Engineer: The target is a DUF1488 domain-containing protein from Variovorax, and the site is a patch of loops with neighboring strand and helix residues.

Target sequence: MDFEGIYCFDTATVRFAIYPDGRDGARIIAQISEETLHDVFGTRNLGDRLLDTCKTHFVALSAAALRCHRANPKAPICLTIDDFSPRALPRSANDHDATSGAPVAA

Starting nanobody: EVQLVESGGGLVQPGGSLTLSCAASGFTVSNARMAWYRQAPGKKRELVAGINPFGGTVYMDSVKGRFTISRDNAKNSVYLQMNSLRAEDTAVYYCARIILSGGGGPKEAHWGQGTLVTVSS

The two are predicted to dock like this:
Amino acid sequence: MDFEGIYCFDTATVRFAIYPDGRDGARIIAQISEETLHDVFGTRNLGDRLLDTCKTHFVALSAAALRCHRANPKAPICLTIDDFSPRALPRSANDHDATSGAPVAA
Amino acid sequence: EVQLVESGGGLVQPGGSLTLSCAASGFTVSNARMAWYRQAPGKKRELVAGINPFGGTVYMDSVKGRFTISRDNAKNSVYLQMNSLRAEDTAVYYCARIILSGGGGPKEAHWGQGTLVTVSS
Repeated sequence: MDFEGIYCFDTATVRFAIYPDGRDGARIIAQISEETLHDVFGTRNLGDRLLDTCKTHFVALSAAALRCHRANPKAPICLTIDDFSPRALPRSANDHDATSGAPVAA
Repeated sequence: EVQLVESGGGLVQPGGSLTLSCAASGFTVSNARMAWYRQAPGKKRELVAGINPFGGTVYMDSVKGRFTISRDNAKNSVYLQMNSLRAEDTAVYYCARIILSGGGGPKEAHWGQGTLVTVSS
């Protein structure tokens, strides 16, 4: 999937598209601040160079945005640093794990 | 009191150059998010170039390689060097200070009065 995004200087944000159901499905817009991109990926770039960073990390960006979309499909997607923590995986998956007895005991 | 005063606009032939100046008072430009916007008749105001407190810069695609934003902290001023001017660069150019909110989007923008740039044969 190709990164489709724009940099908005006046809000210090990048807005980018995800397609949860493929390119023929709904186009959903997510937003992330340049500060969050700096904190997560270590960049101070703006504009096209920041968009290039987003392209490089699009797998992580799209995964975080899809998780937010699935958790609240009608809410705007505004990514923060917490959305990129390895421990930010779906909490409900732990509540109904198919092997629920064994992982907790270990 | 925050004030932004633009100067340096005028009439220039295609391929020519101009330098726009923005003298700021009431705040320090070195700590500010500053930009040049332009608005042509019947069009929406659009970002031309921006500079943040860390010296990062951004340019709209149509001006990349032709325009340069800079600041002079000693003179508390921001500049836009415009080279290789084209007819489509004709607009009123505004200096702006952008104050970001913690939740995204500007909470406040301070604008100058604007300076007219006309690029005509």

Analyst: Binder CDR1 and CDR2 gather around the target's aromatic Y7 and F9, while CDR3 covers target D10 to A12. Every structure and outcome here is computed, not measured in an assay.

Engineer: The first candidate combines R33P, N52Q and G56P. Binder R33 hydrogen-bonds to target Y7 and the F9 backbone, rests against F9 and forms a salt bridge with E34. Binder N52 leans on target L46, which binder G56 grazes. Harmful or helpful?

Analyst: Very harmful, the prediction says. No reliable pose emerges. Losing the arginine's bonds is a plausible cause, but the substitutions cannot be separated.

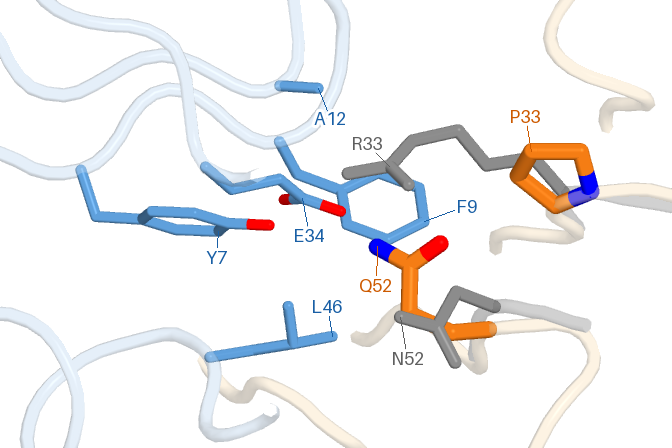
N52Q and R33P on the earlier pose, with old side chains gray, new ones orange, and target Y7, F9, E34 and L46 blue. These views use one predicted model apiece and draw its polar contacts as dashes; the discussion ignores those that don't recur across predictions.

Engineer: If we introduced only R33D, replacing that partner of target E34, should we expect improvement?

Analyst: No, expect a steep decline. The binder has no dependable placement, probably because aspartate is too short for arginine's contacts and brings negative charge toward target E34.

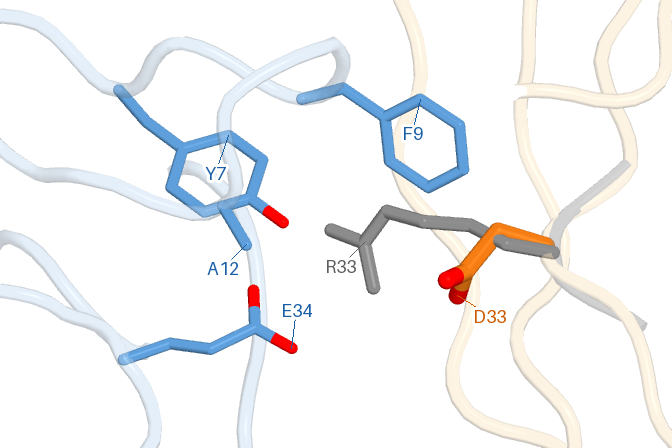
R33D on the earlier pose, with target Y7, F9 and E34.

Engineer: Suppose someone swapped in N52I, where asparagine meets target L46. Would that be an upgrade?

Analyst: No, a predicted downgrade. The pose becomes uncertain, so contacts cannot explain it, though the position may need a polar group.

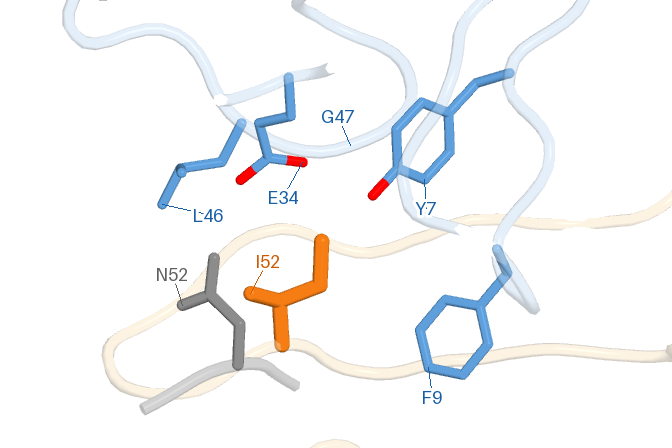
N52I with target F9, E34 and L46.

Engineer: Binder F54 in CDR2 lies against target R44. Does F54K enhance binding?

Analyst: Yes, it enhances predicted binding and becomes the best design so far. Lysine settles against target L46, although binder K64 loses its salt bridge to target D48. A flexible, positive side chain may suit the neighborhood of target E34.

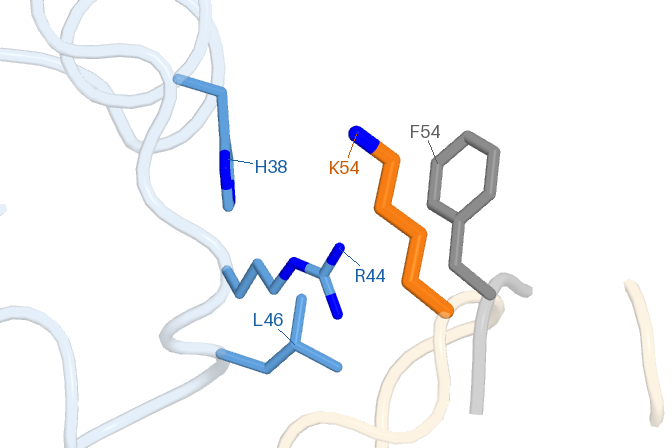
F54K with target H38, R44 and L46.

Engineer: Binder N52 now hydrogen-bonds to target E34, while binder K54 contacts target L46 and binder G55 brushes it. Is a candidate with N52D, K54N and G55I worth synthesizing for tighter binding?

Analyst: No, it is predicted to bind worse. The pose shifts, with aspartate against target F9, isoleucine against target Y7 and G47, and asparagine hardly reaching target L46. The bond to target E34 disappears, as does a backbone bond between binder T57 and target D48. Either loss may matter.

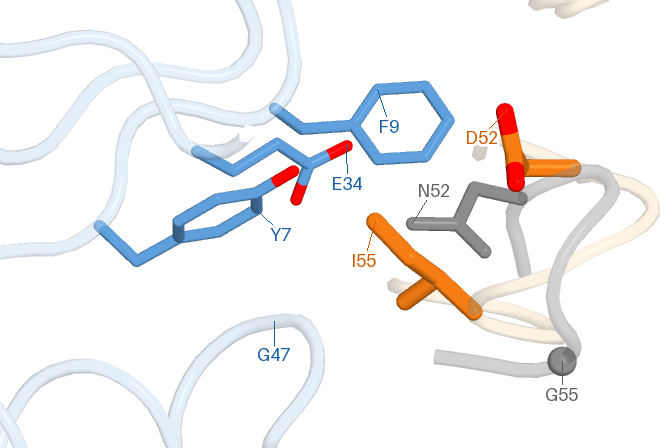
G55I and N52D with target Y7, F9, E34 and G47.

Engineer: Binder R33 holds target F9, A12 and E34. In CDR3, L100 covers target T11 and A12, and binder G105 skims target D10 and T11. Are R33F, L100P and G105L together harmful or helpful?

Analyst: Severely harmful, as modelled, leaving no credible pose. Phenylalanine cannot make the salt bridge and proline may distort CDR3, but the blame is unresolved.

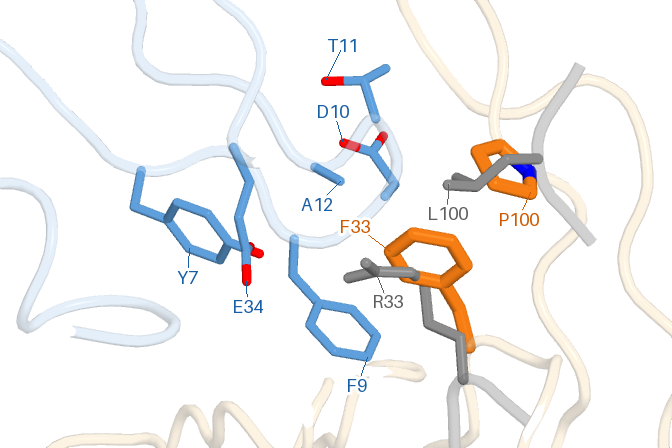
R33F and L100P with target F9, T11, A12 and E34.

Engineer: Binder G56 lightly touches target L46 and G47, as binder G105 does target D10 and T11. If we introduced G56M and G105L, should we expect improvement?

Analyst: No, expect a large decline, with the placement uncertain. These loops may lack room for bulk, or need glycine's backbone freedom.

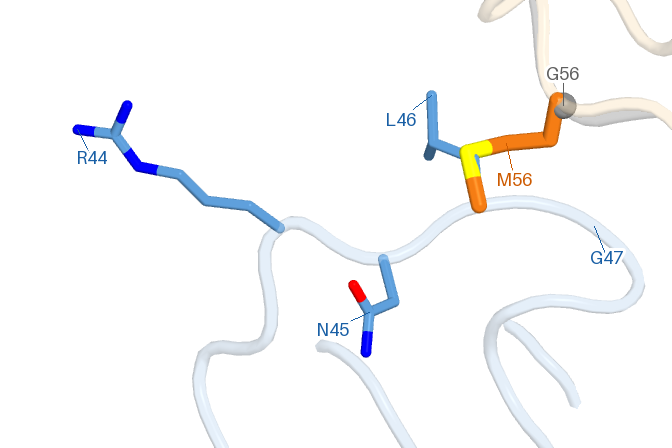
G56M on the earlier pose, with target R44 to G47.

Engineer: Suppose someone swapped in N52I, Y59H and G105N. The old residues respectively bond to target E34, bond through the backbone to target D48, and graze target D10 and T11. An upgrade?

Analyst: No, a computed downgrade. Histidine keeps the backbone bond, asparagine brushes target T11, and binder R33 gains a bond to target Y7. Isoleucine meets target F9 and L46 but cannot hydrogen-bond to E34, a likely cost since N52I also hurts alone.

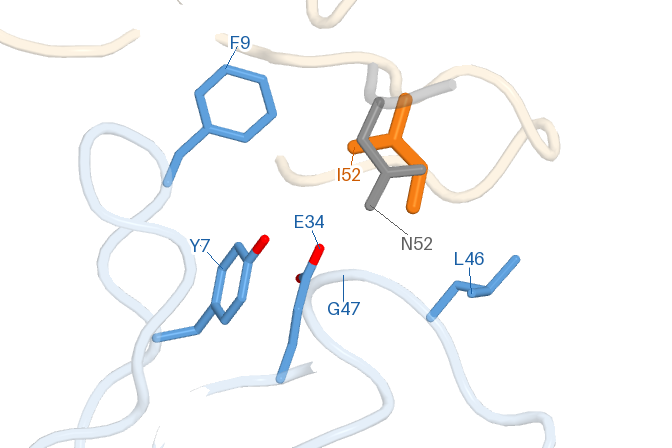
N52I with target Y7, F9, E34 and L46.

Engineer: Does pairing G56I with G105K, at those same lightly touching glycines, enhance binding?

Analyst: No, it sharply reduces predicted binding, and no trustworthy pose remains. Different side chains giving the same result suggest that at least one position needs to stay small.

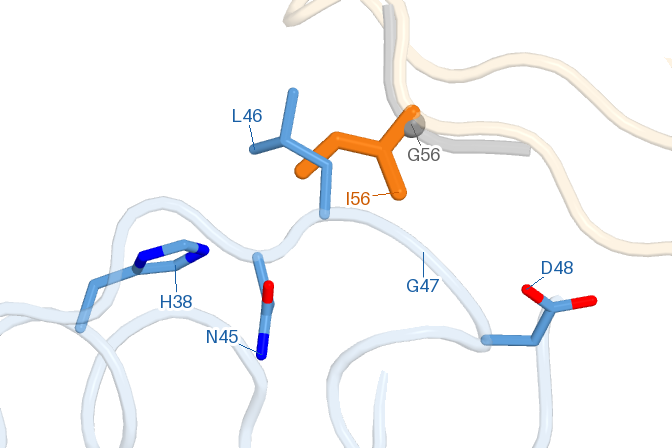
G56I on the earlier pose, with target L46, G47 and D48.

Engineer: Binder N31 has no steady contact, binder V58 meets target Y7, F9 and D48, and binder L100 covers target T11 and A12. Is a candidate with N31D, V58A and L100I worth synthesizing?

Analyst: Yes, likely worth it: predicted binding is far better, making this the best design so far. Aspartate still has no steady partner, alanine keeps target Y7 and F9, and isoleucine keeps target T11 and A12. Such similar contacts do not explain the gain, and no single substitution can take credit.

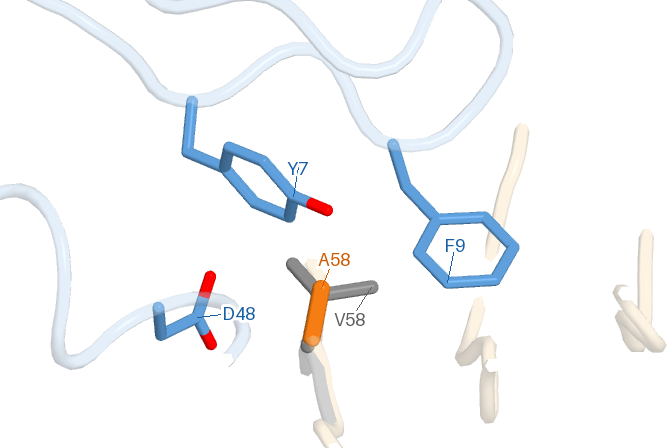
V58A with target Y7, F9 and D48.

Engineer: Binder A58 sits by those aromatic rings, and binder P106 just reaches target D10. Is A58H with P106D harmful or helpful?

Analyst: Helpful, by the prediction, and both substitutions carry forward. Histidine contacts target Y7, F9 and D48 and hydrogen-bonds to D48. Aspartate has no steady contact, but neighboring binder K107 gains a salt bridge to target D10. Either new polar link could contribute.

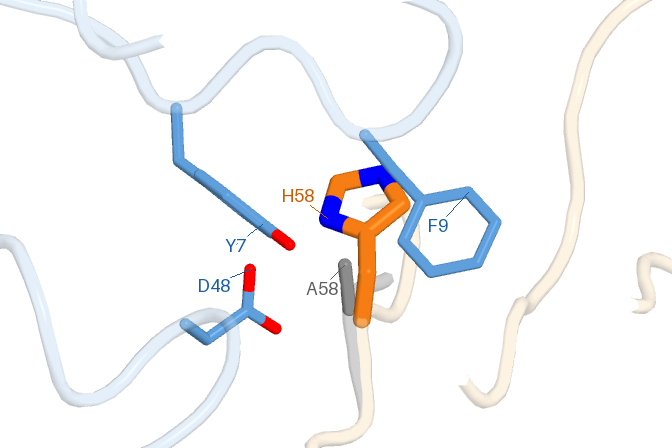
A58H with target Y7, F9 and D48.

Engineer: Binder K54 rests on target L46, binder T57 pairs backbones with target D48, and binder I100 covers target T11 and A12. Should we expect improvement from K54E, T57A and I100L?

Analyst: No, expect a large decline. Alanine keeps the backbone bond, while leucine holds only target T11. Glutamate still meets target L46 but lies close to target E34, so charge repulsion is a reasonable suspect.

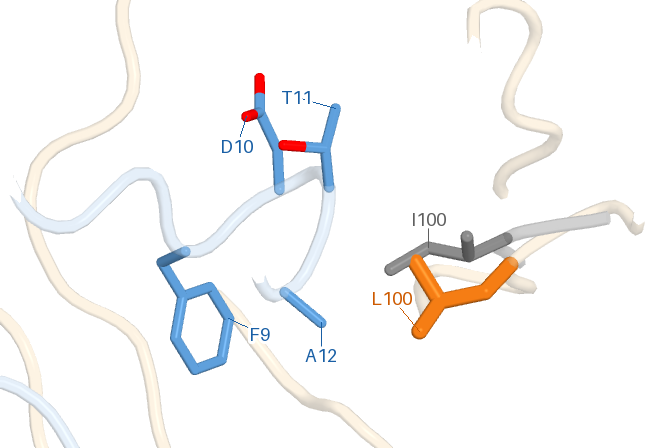
I100L with target F9 to A12.

Engineer: Binder I98 in CDR3 lies against target F9 and D10. Suppose someone swapped in I98R. An upgrade?

Analyst: No, a predicted downgrade. Arginine forms a salt bridge with target D10, and binder Y37 adds a hydrogen bond there. However, binder K107 loses its bridge and position 98 leaves target F9, so the candidate seems to trade one bridge for another while giving up hydrophobic contact.

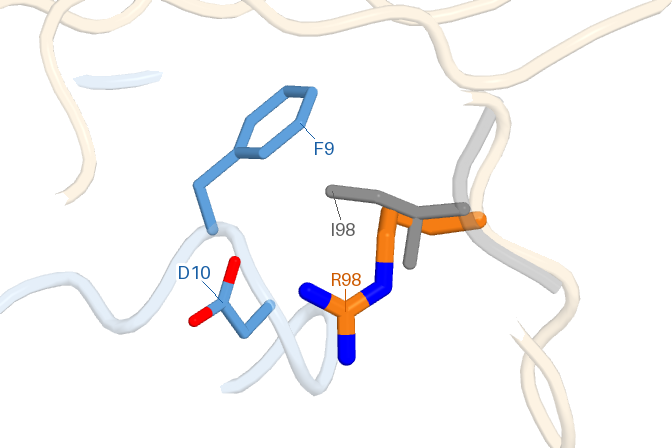
I98R with target F9 and D10.

Engineer: Binder N52 touches target F9 and bonds to target E34. Does N52M enhance binding?

Analyst: No, modelled binding falls greatly. Methionine lies against target L46 instead, and binder I98 loses target F9, though binder R33 gains a bond to target Y7. As with isoleucine, a hydrophobic side chain appears unable to replace the small amide.

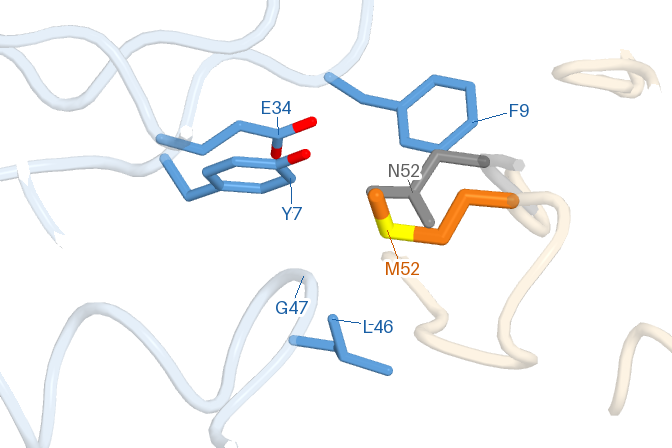
N52M with target F9, E34 and L46.

Engineer: Binder R33 and N52 both engage target F9 and E34, and binder I100 covers target T11 and A12. Is a candidate with R33H, N52Y and I100R worth synthesizing?

Analyst: No, it is expected to bind far worse. It finds no convincing pose, perhaps because both partners of target E34 change along with a hydrophobic contact.

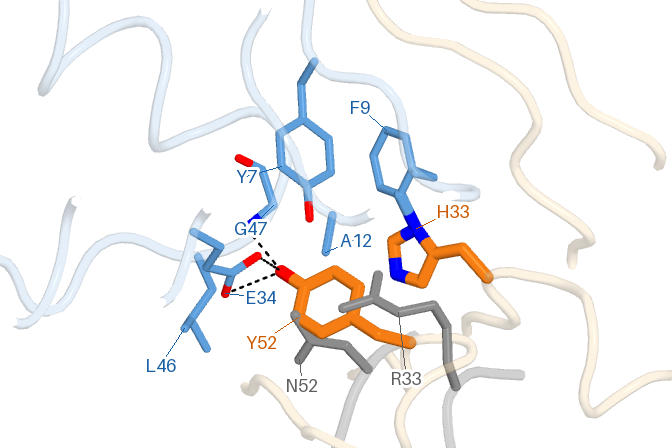
N52Y and R33H with target Y7, F9 and E34.

Engineer: What about R33K with I100E, replacing the bridge to target E34 and the cover over target T11 and A12? Harmful or helpful?

Analyst: Strongly harmful, in the prediction. Lysine contacts target F9 and bonds to the F9 and D10 backbones, but misses E34. Glutamate has no steady contact. Binder I98 loses target D10, while binder N52 gains a bond to target Y7. Positive charge alone may be insufficient at 33, though I100E could share the blame.

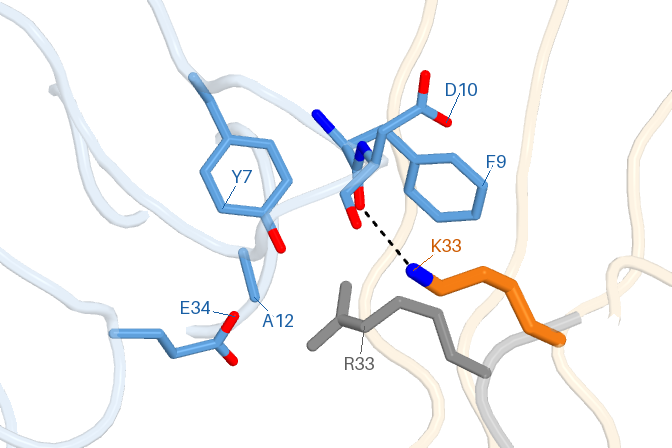
R33K with target F9, D10 and E34.

Engineer: Binder G50 grazes target F9, and binder H58 engages target Y7, F9 and D48. If we introduced G50F and H58D, should we expect improvement?

Analyst: No, expect a steep decline. The binder adopts a different pose, with phenylalanine against target R67, S85 and P86 and aspartate bridging to target R67. Crowding at target F9 or repulsion from target D48 may disfavor the original site.

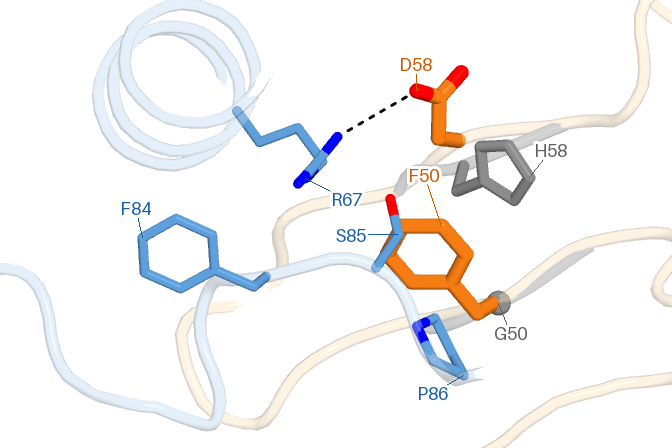
H58D and G50F with target R67, S85 and P86, the old binder laid onto the new pose.

Engineer: Which design is best overall?

Analyst: The one carrying N31D, F54K, V58H, L100I and P106D. Its modelled interface is confident, and it is predicted to bind far better than the start.

Final sequence: EVQLVESGGGLVQPGGSLTLSCAASGFTVSDARMAWYRQAPGKKRELVAGINPKGGTHYMDSVKGRFTISRDNAKNSVYLQMNSLRAEDTAVYYCARIIISGGGGDKEAHWGQGTLVTVSS

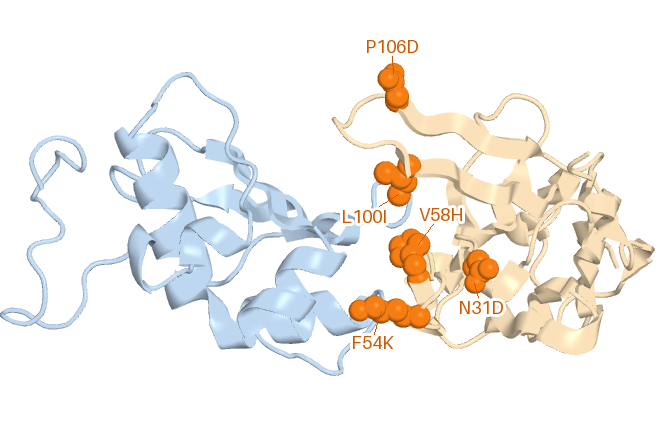
The final complex, with the target pale blue, the binder pale orange and side chains that differ from the start as orange spheres.

Engineer: What does this target want from a binder?

Analyst: The predictions favor surrounding target F9 while giving the nearby acids polar partners. Binder R33 and N52 do both, touching target F9 and bonding to E34, and single substitutions support keeping each. Binder H58 links the target's aromatic pair to its D48, which the backbones of binder T57 and Y59 also hold. Lysine suits binder 54, beside target L46, and binder 107, opposite target D10. Hydrophobic binder L47 and I98 rest on target F9, and binder I100 covers target T11 and A12.

The predictions disfavor replacing binder R33, hydrophobic residues at binder 52 and arginine at binder 98. Less certainly, since the evidence comes from combined substitutions, they disfavor acids at binder 54, 58 and 100, and bulk in place of binder glycines 50, 56 and 105.